# Substitutions in a minibinder against a putative antirestriction protein

The surface covered by the binder was a mostly helical face of a putative antirestriction protein from Enterobacterales, where hydrophobic and aromatic side chains lay among arginines and histidines. The binder, 79 residues long, met it mainly through its second and third helices and the loop between them.

Target sequence: MNTQTPAAFHVDRYVKMRFLPMLFSHDYVRAEHNVFLYASRFLSGYDGCEWEFIVLKKGGGFMQPCAAEWHFVSPDNGADLALSAEAAGLVITALVLNHRSWMYDRHDEPELCEHYCQRFRQLLAYAETHCEAAAIFRALD

Starting binder: MSEKEKKAEEVLEEIIEVLEDEEKRKILREIVEDARDIASLDEILEFGGKVSKEILGRLLTKEEIEEINEILKRNGYSR

The predicted pose of the binder on its target:
């Protein structure tokens, strides 16, 4: 009998409150809005959408914006890429986790900083195995 | 400060005043403060009407959301 949990799996909307504090921390309301802002800045045509919550088997997770595909455009690093919804979610979530780790380091909040660093490392480890890894890491460059 | 930035600051304060609860006002200011690290206030207000109602519904009442959207609309932040 095979009882293995997949490397990443969707979480029901009703468990959202448990997912968000797991991915983020007690700052999860602020962090979730950070995600929406990053999506607004970097995903062409983003005008709000449903988001799916994905838990990673090895810890952490990400938020995924519901559409067939997204066009990621960043003037910061020159990226101009087509991404699946999952890849776009990986990129946007990674950008937010990284930003918040740096923000908490700057504000001398070492426990929050360490939490966000851990979540970021977990997400990148999953992204390394993704079929769109090259595009994902180009977007994060 | 540009005229565009001054107008955005005035609009934000009008939005904050919609909220009845000091705890809600504090949380909204913190959300905006976080966002200002990566976007101008003008860009933040342009986005403000695009957020899923389900997410805002946990923080704000339907009446608050409607009033905030009206403030944004009449100040040129279409949504």
């Amino acid at each position: 009998m095979n009882t293995q949990t997949p490397a990443a799996f969707h979480v029901d909307r009703y468990v959202k409150m448990r997912f968000l504090p797991m991915l983020f921390s007690h700052d999860y309301v602020r962090a979730e809005h950070n995600v929406f802002l990053y999506a607004s800045r970097f995903l062409s045509g983003y005008d709000g959408c449903e988001w799916e919550f994905i838990v990673l088997k090895k810890g952490g997770g990400f938020m995924q914006p519901c559409a067939a595909e997204w066009h990621f455009v960043s003037p910061d690093n020159g990226a101009d890429l087509a991404l699946s919804a999952e890849a776009a979610g990986l990129v946007i979530t990674a950008l937010v986790l990284n930003h918040r780790s740096w923000m908490y380091d700057r504000h001398d909040e070492p426990e929050l900083c360490e939490h966000y660093c851990q979540r970021f490392r977990q997400l990148l480890a999953y992204a390394e195995t993704h079929c769109e890894a090259a595009a994902i890491f180009r977007a994060l460059d | 400060m540009s005229e565009k930035e001054k107008k955005a600051e005035e609009v934000l304060e009008e939005i904050i005043e919609v909220l009845e609860d000091e705890e809600k006002r504090k949380i909204l200011r913190e959300i905006v403060e976080d966002a200002r690290d990566i976007a101008s206030l003008d860009e933040i207000l342009e986005f403000g009407g695009k957020v899923s109602k389900e997410i805002l519904g946990r923080l704000l009442t339907k009446e608050e959301i409607e009033e905030i959207n009206e403030i944004l609309k009449r100040n040129g932040y279409s949504r």

All structures and outcomes were computed, and none was checked by experiment. Each mutant was built on the best design so far, called the reference, and compared with it. Substitutions always refer to the binder.

## 1. D34->W

Relative to the reference, D34->W was predicted to make a far poorer binder. In helix 2, D34 had rested against target R30 and formed salt bridges with both R30 and R100. Tryptophan left no reliable binding pose, probably because a bulky, neutral ring could not replace a small acid between arginines.

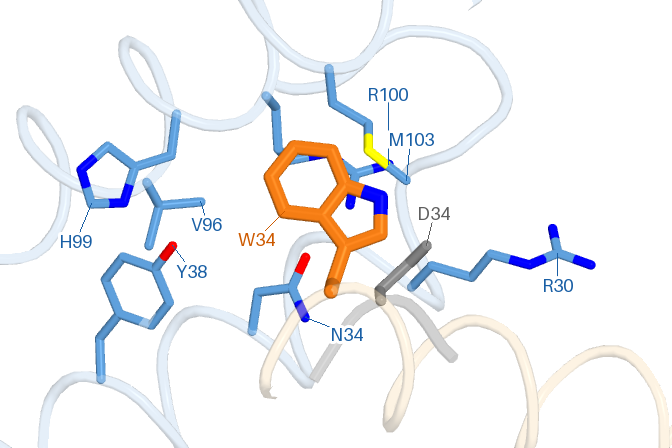
D34->W near target R30 and R100, with the old side chain in gray, the new one in orange and target residues in blue. In every panel, a dashed line is a polar contact in that particular model; the text counts only contacts that most of the models share.

## 2. I55->L

I55->L looked like a non-event for predicted binding. In helix 3, isoleucine had touched target H33 and F36, whereas leucine kept only F36. Elsewhere, binder D34 gained a contact with target M103. The similar hydrophobic side chain apparently served about as well, but was not adopted.

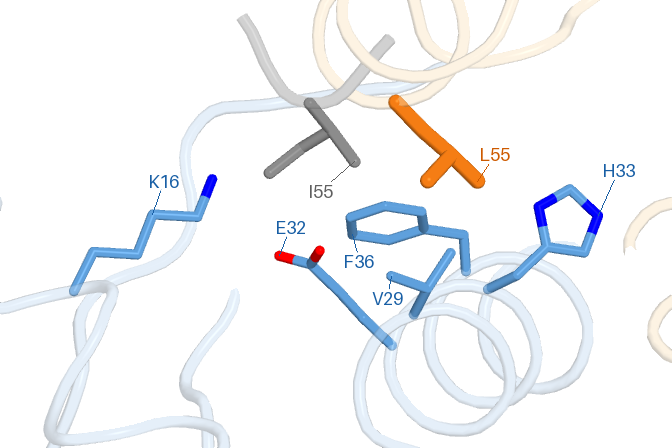
I55->L beside target H33 and F36.

## 3. I38->K

Modelling of I38->K gave severely impaired binding. In helix 2, I38 had nestled against target L37, Y38 and H99, with a backbone hydrogen bond to R41. The mutant had no dependable pose. Lysine presumably brought an unwelcome charge into a largely hydrophobic site next to an arginine.

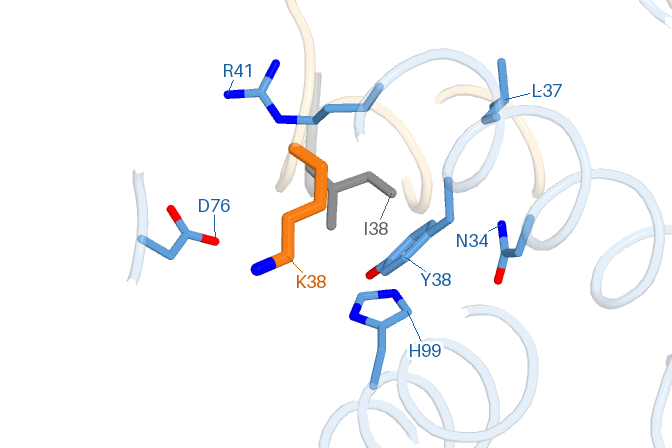
I38->K among target L37, Y38, R41 and H99.

## 4. I38->F

Against the reference, I38->F made a poorer predicted binder. Phenylalanine preserved the hydrophobic character of the side chain facing target L37, Y38 and H99, yet could not be placed with confidence. This suggested that the site also needed the compact, branched shape of isoleucine.

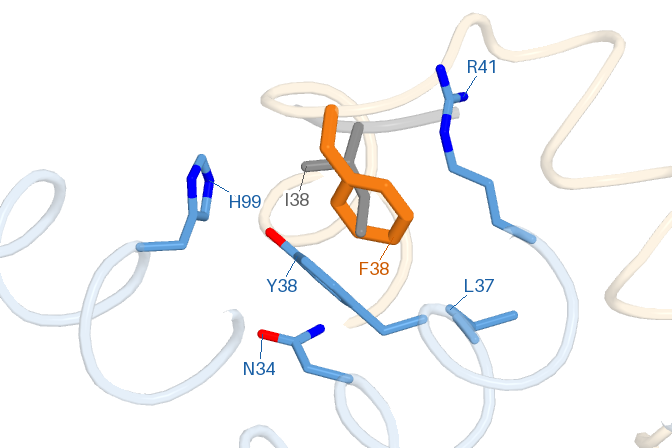
I38->F among target L37, Y38 and H99.

## 5. I38->H

I38->H was a large loss for predicted binding, again without a trustworthy pose. Histidine is both flat and polar, so it may have combined the drawbacks of phenylalanine and lysine. Isoleucine stayed.

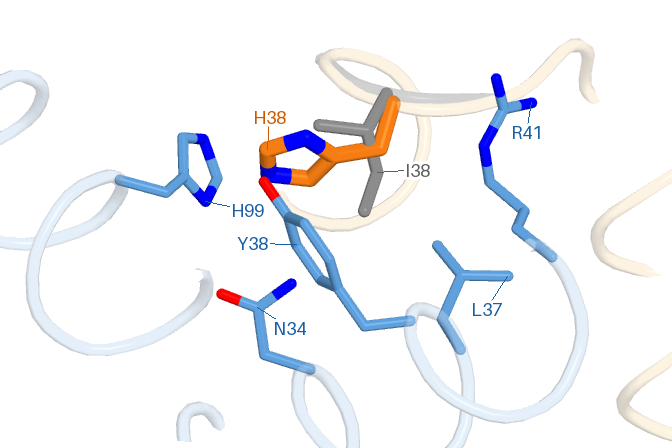
I38->H near target L37, Y38 and H99, with the mutant laid onto the earlier design's pose.

## 6. A39->E

The computed result for A39->E was sharply impaired binding. A39, in the loop between helices 2 and 3, had lain against target L37. With glutamate the placement became uncertain, plausibly because a carboxylate is costly to bury against leucine, even with target R41 nearby.

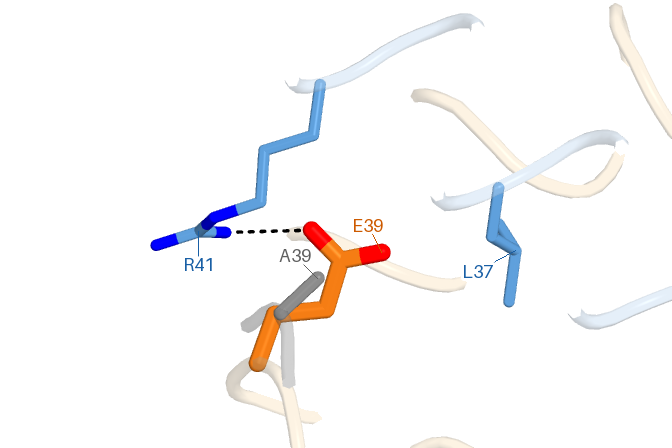
A39->E beside target L37 and R41.

## 7. D37->E/A39->F/S40->P

D37->E/A39->F/S40->P was predicted to make a far better binder than the reference. In helix 2, the longer E37 kept the salt bridge to target R106, but exchanged packing and a hydrogen bond with H99 for packing on M103 and a hydrogen bond to H107. In the loop, F39 retained target L37 and also reached R41. Neither serine nor proline at 40 made a lasting contact.

Elsewhere, binder D34 and I38 both engaged target N34, and binder I31 met target V29. Target R30 lost its contacts with binder E30 and I31 and its salt bridge to D34. Greater reach at 37 and more hydrophobic surface at 39 may both have helped, but no substitution was tested alone. This mutant became the reference.

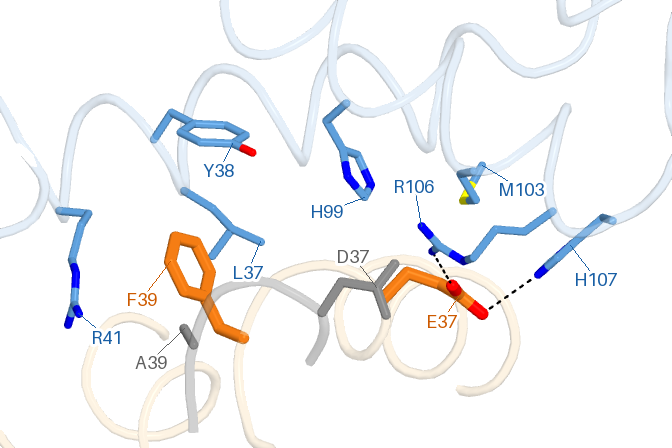
D37->E and A39->F with target L37, R41, M103, R106 and H107.

## 8. D34->E

D34->E amounted to a heavy loss for modelled binding. The aspartate had touched target R30, hydrogen-bonded to N34 and paired with R100. Glutamate kept the charge but yielded no convincing pose, suggesting that even one extra methylene was too much here.

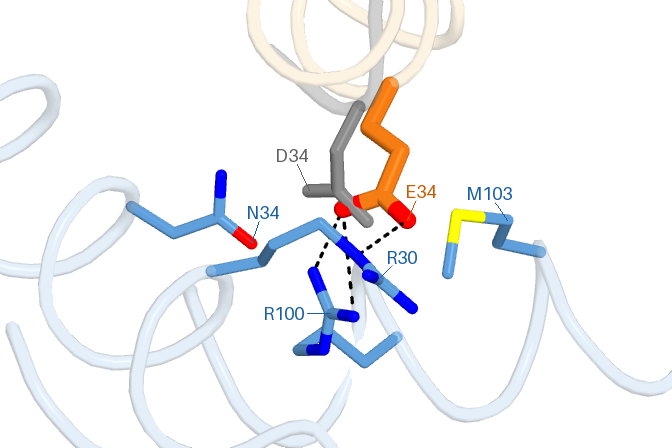
D34->E among target R30, N34 and R100.

## 9. R79->M

Modelling of R79->M showed essentially unaltered binding. The binder's C-terminal arginine had only grazed target D47, and methionine made no consistent contact. There was apparently little to lose at this position, and the reference was kept.

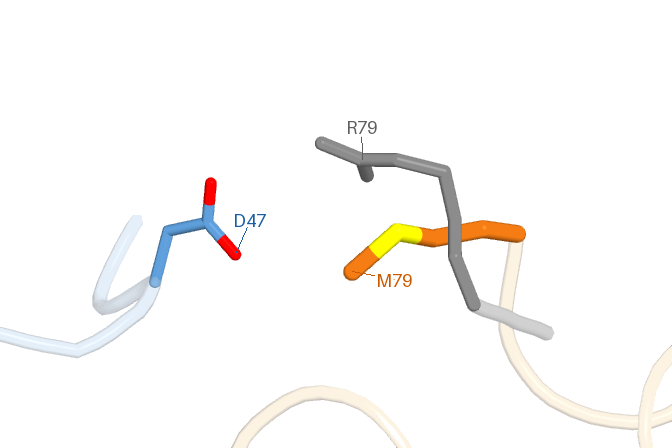
R79->M near target D47.

## 10. E54->F

Compared with the reference, E54->F made a weaker binder in the predictions. In helix 3, glutamate had leaned on target F36, while phenylalanine lay against the target loop at D47 and G48. Binder D34 regained its salt bridge to target R30 but lost its hydrogen bond to N34. The ring may have found a poorer partner in that polar loop.

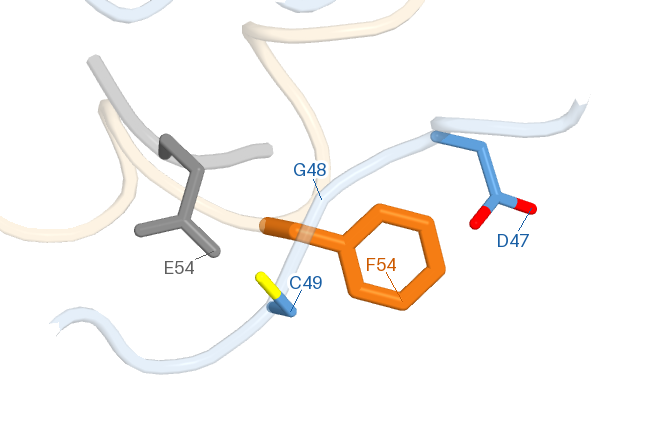
E54->F near target D47 and G48, with the old binder laid onto the new pose.

## 11. D34->Y

D34->Y was a major loss for predicted binding, and no reliable pose emerged. Tyrosine can form hydrogen bonds, but could not supply the negative charge that had paired with target R100. Like tryptophan and glutamate, it was probably also too large for the site.

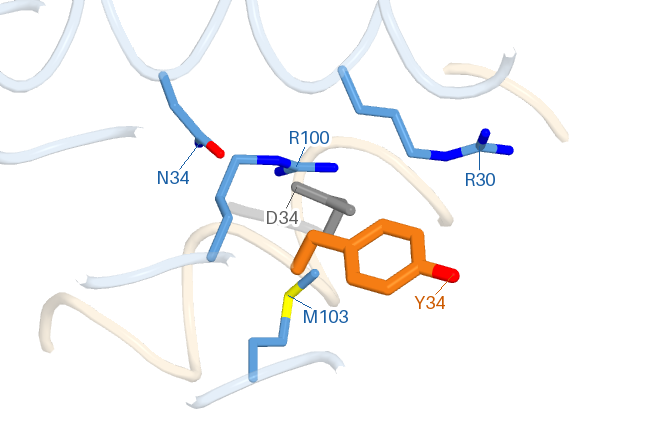
D34->Y among target R30, N34 and R100.

## 12. E37->Q

The prediction for E37->Q was impaired binding. Glutamine still rested on target M103, but the salt bridge to R106 became a hydrogen bond and the bond to H107 disappeared. Since the two side chains are nearly the same shape, the result pointed to the value of the carboxylate.

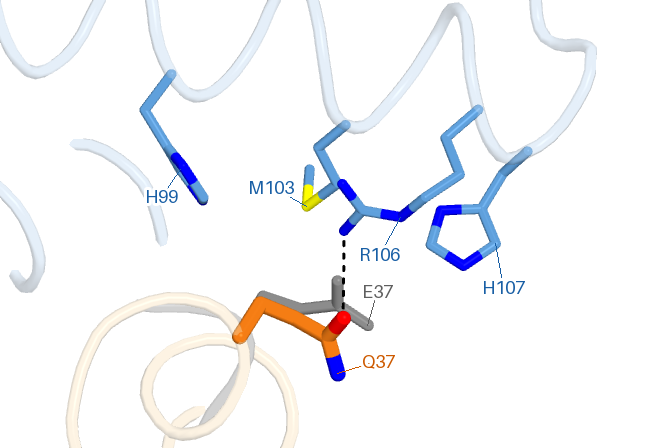
E37->Q facing target M103, R106 and H107.

## 13. F47->V

Relative to the reference, F47->V made a better predicted binder. In helix 3, phenylalanine had touched target L37, S40 and R41, and valine kept the first two. Binder D34 and I38 also lost their contacts with target N34. These losses did not explain the gain, although a smaller side chain may have eased crowding. V47 was carried forward.

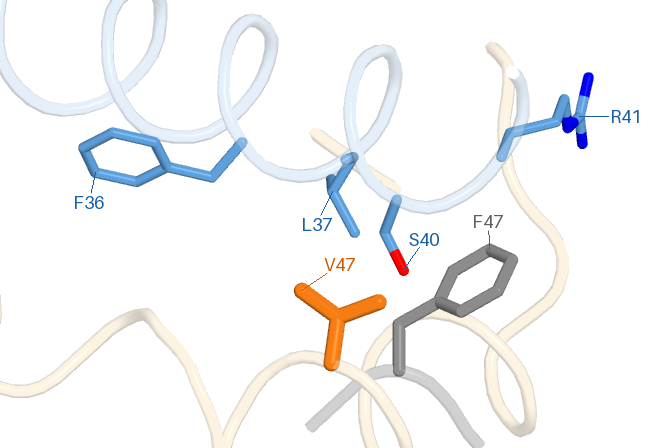
F47->V beside target L37, S40 and R41.

## 14. P40->D/V51->K/I55->T

P40->D/V51->K/I55->T came out as a large loss for computed binding. In the loop, P40 had brushed target R41, while aspartate found no regular partner. In helix 3, V51 had touched target F36 and Y46, whereas lysine met Y46 and G48. Threonine at 55 kept target H33 but also let go of F36, and the binder shifted. Losing both hydrophobic contacts with F36 was a likely cause, though the substitutions could not be separated.

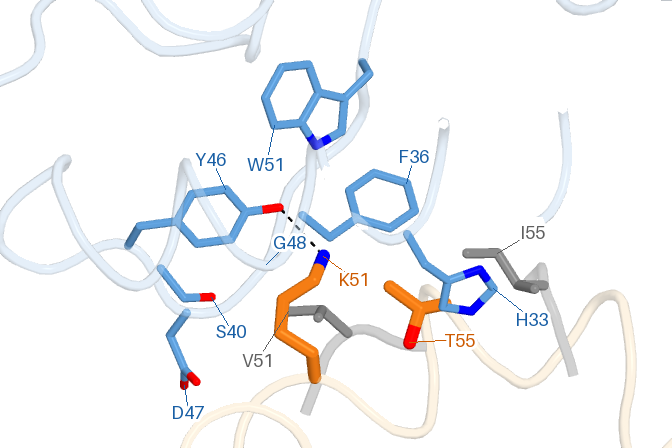
V51->K and I55->T near target H33, F36, Y46 and G48.

## 15. D34->E

On the reference carrying V47, modelling of D34->E gave greatly impaired binding. This time there was a pose to inspect. Glutamate kept the aspartate's contacts with target R30 and R100, and added a salt bridge to R30 and packing on M103. Binder E30 also paired with target R30, and binder V47 reached target F36.

However, binder E37 lost target M103 and H107, and binder I31 lost target V29. The longer acid may have displaced its neighbors, at a cost that the new salt bridges did not repay.

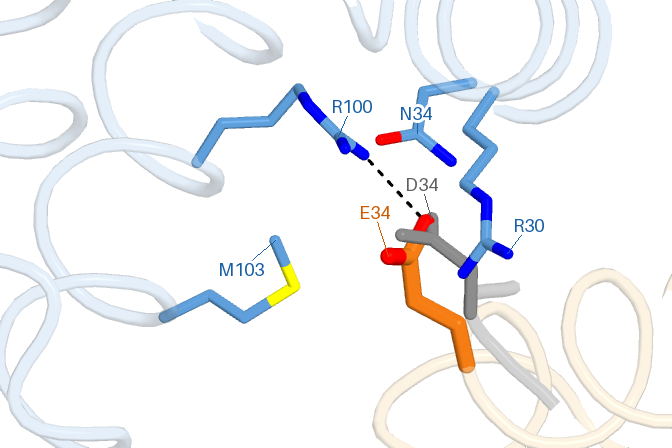
D34->E among target R30, R100 and M103.

## 16. E37->A/E43->M/I55->V

E37->A/E43->M/I55->V was expected to make a poorer binder than the reference. Alanine gave up the contacts with target M103, R106 and H107. In helix 3, methionine at 43 replaced the salt bridge to target R41 with packing on S40 and R41, while valine at 55 retained H33 and F36. Removing two acids from basic partners probably mattered most, though only position 37 had separate evidence, from E37->Q.

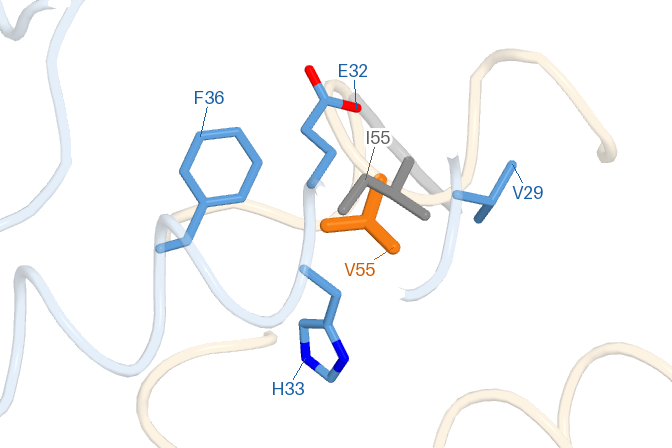
I55->V beside target H33 and F36.

## 17. K50->R

K50->R made no real difference to predicted binding. In helix 3, both side chains lay against target D47 and formed a salt bridge with it, and arginine added a hydrogen bond to target S40. Either positive charge seemed adequate, and lysine stayed.

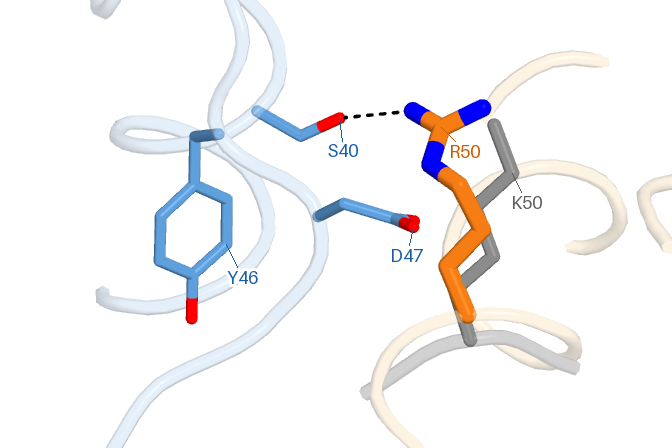
K50->R near target S40 and D47.

## 18. I31->F/E37->Y/E43->K

The modelled result for I31->F/E37->Y/E43->K was strongly impaired binding. In helix 2, F31 kept target V29 and H33 and added R30. Y37 lay against target H99, W102 and M103, but lost R106 and H107. K43 made no persistent contact where glutamate had paired with target R41.

Binder I38 gained packing on target N34 and L37 and a backbone hydrogen bond to R41, while binder F39 lost target Y38. The added packing apparently could not offset two lost salt bridges and a reversed charge, although each substitution's share remained unknown.

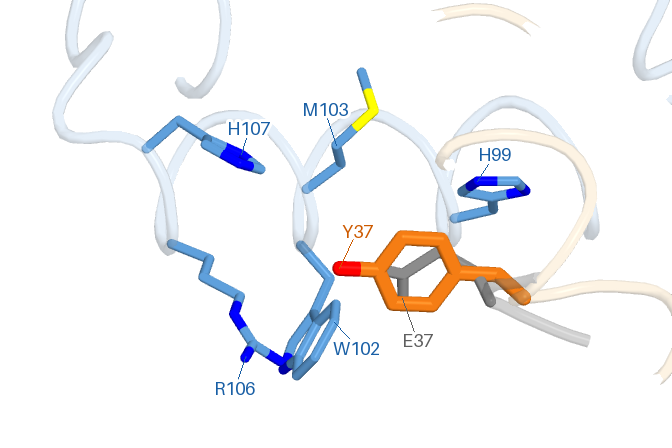
E37->Y near target H99, W102, M103 and R106, with the old binder laid onto the new pose.

## 19. L59->F

Set against the reference, L59->F made a better binder by prediction. Neither side chain, in the loop after helix 3, was in regular contact with the target. Binder R58 gained a contact with target V29 as binder I31 lost one. The contacts offered no clear explanation, though the ring may have altered the binder's internal packing. F59 was kept.

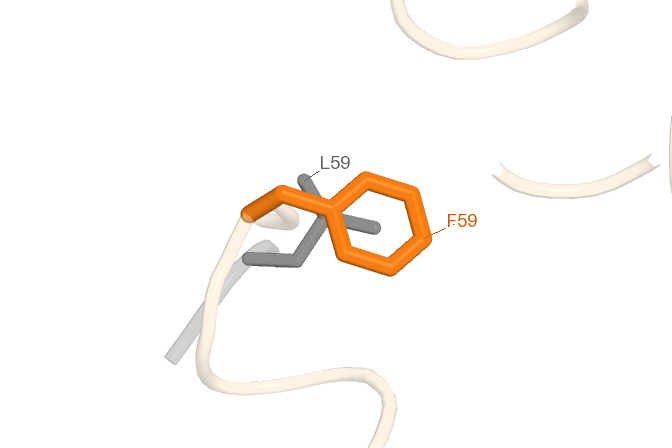
L59->F, with no target residue close enough to be drawn.

## The best design and what the target favored

The best design carried D37->E/A39->F/S40->P/F47->V/L59->F. It had a confidently modelled interface and was predicted to bind far better than the starting binder.

Final binder: MSEKEKKAEEVLEEIIEVLEDEEKRKILREIVEDAREIFPLDEILEVGGKVSKEILGRFLTKEEIEEINEILKRNGYSR

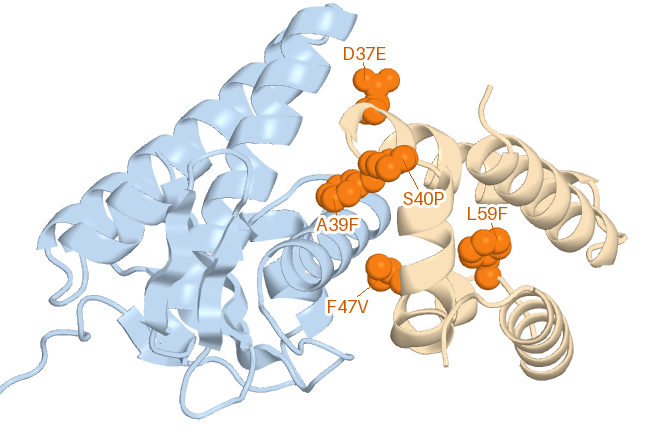
The final complex, with the target in pale blue, the binder in pale orange and side chains that differ from the start as orange spheres.

The predictions favored well-placed acids facing the target's arginines: a short aspartate at binder position 34 for R100, and glutamate at 37 for R106 and H107. Binder E43 paired with target R41, although its value was never isolated. Opposite target D47, either lysine or arginine served at 50.

Among the hydrophobic positions, the predictions favored isoleucine at 38, against target H99, and valine over phenylalanine at 47, against target L37 and S40. Binder F39 and I44 also covered target L37, while binder V51 and I55 covered target F36, with leucine tolerated at 55. Phenylalanine was preferred at 59, without direct contact.

The predictions argued against larger side chains at 34, loss of the charge at 37, rings or lysine at 38, glutamate at 39 and phenylalanine at 54. Less certainly, they disfavored polar residues at 51 and 55. Fit and charge placement appeared to matter more than simply adding contacts.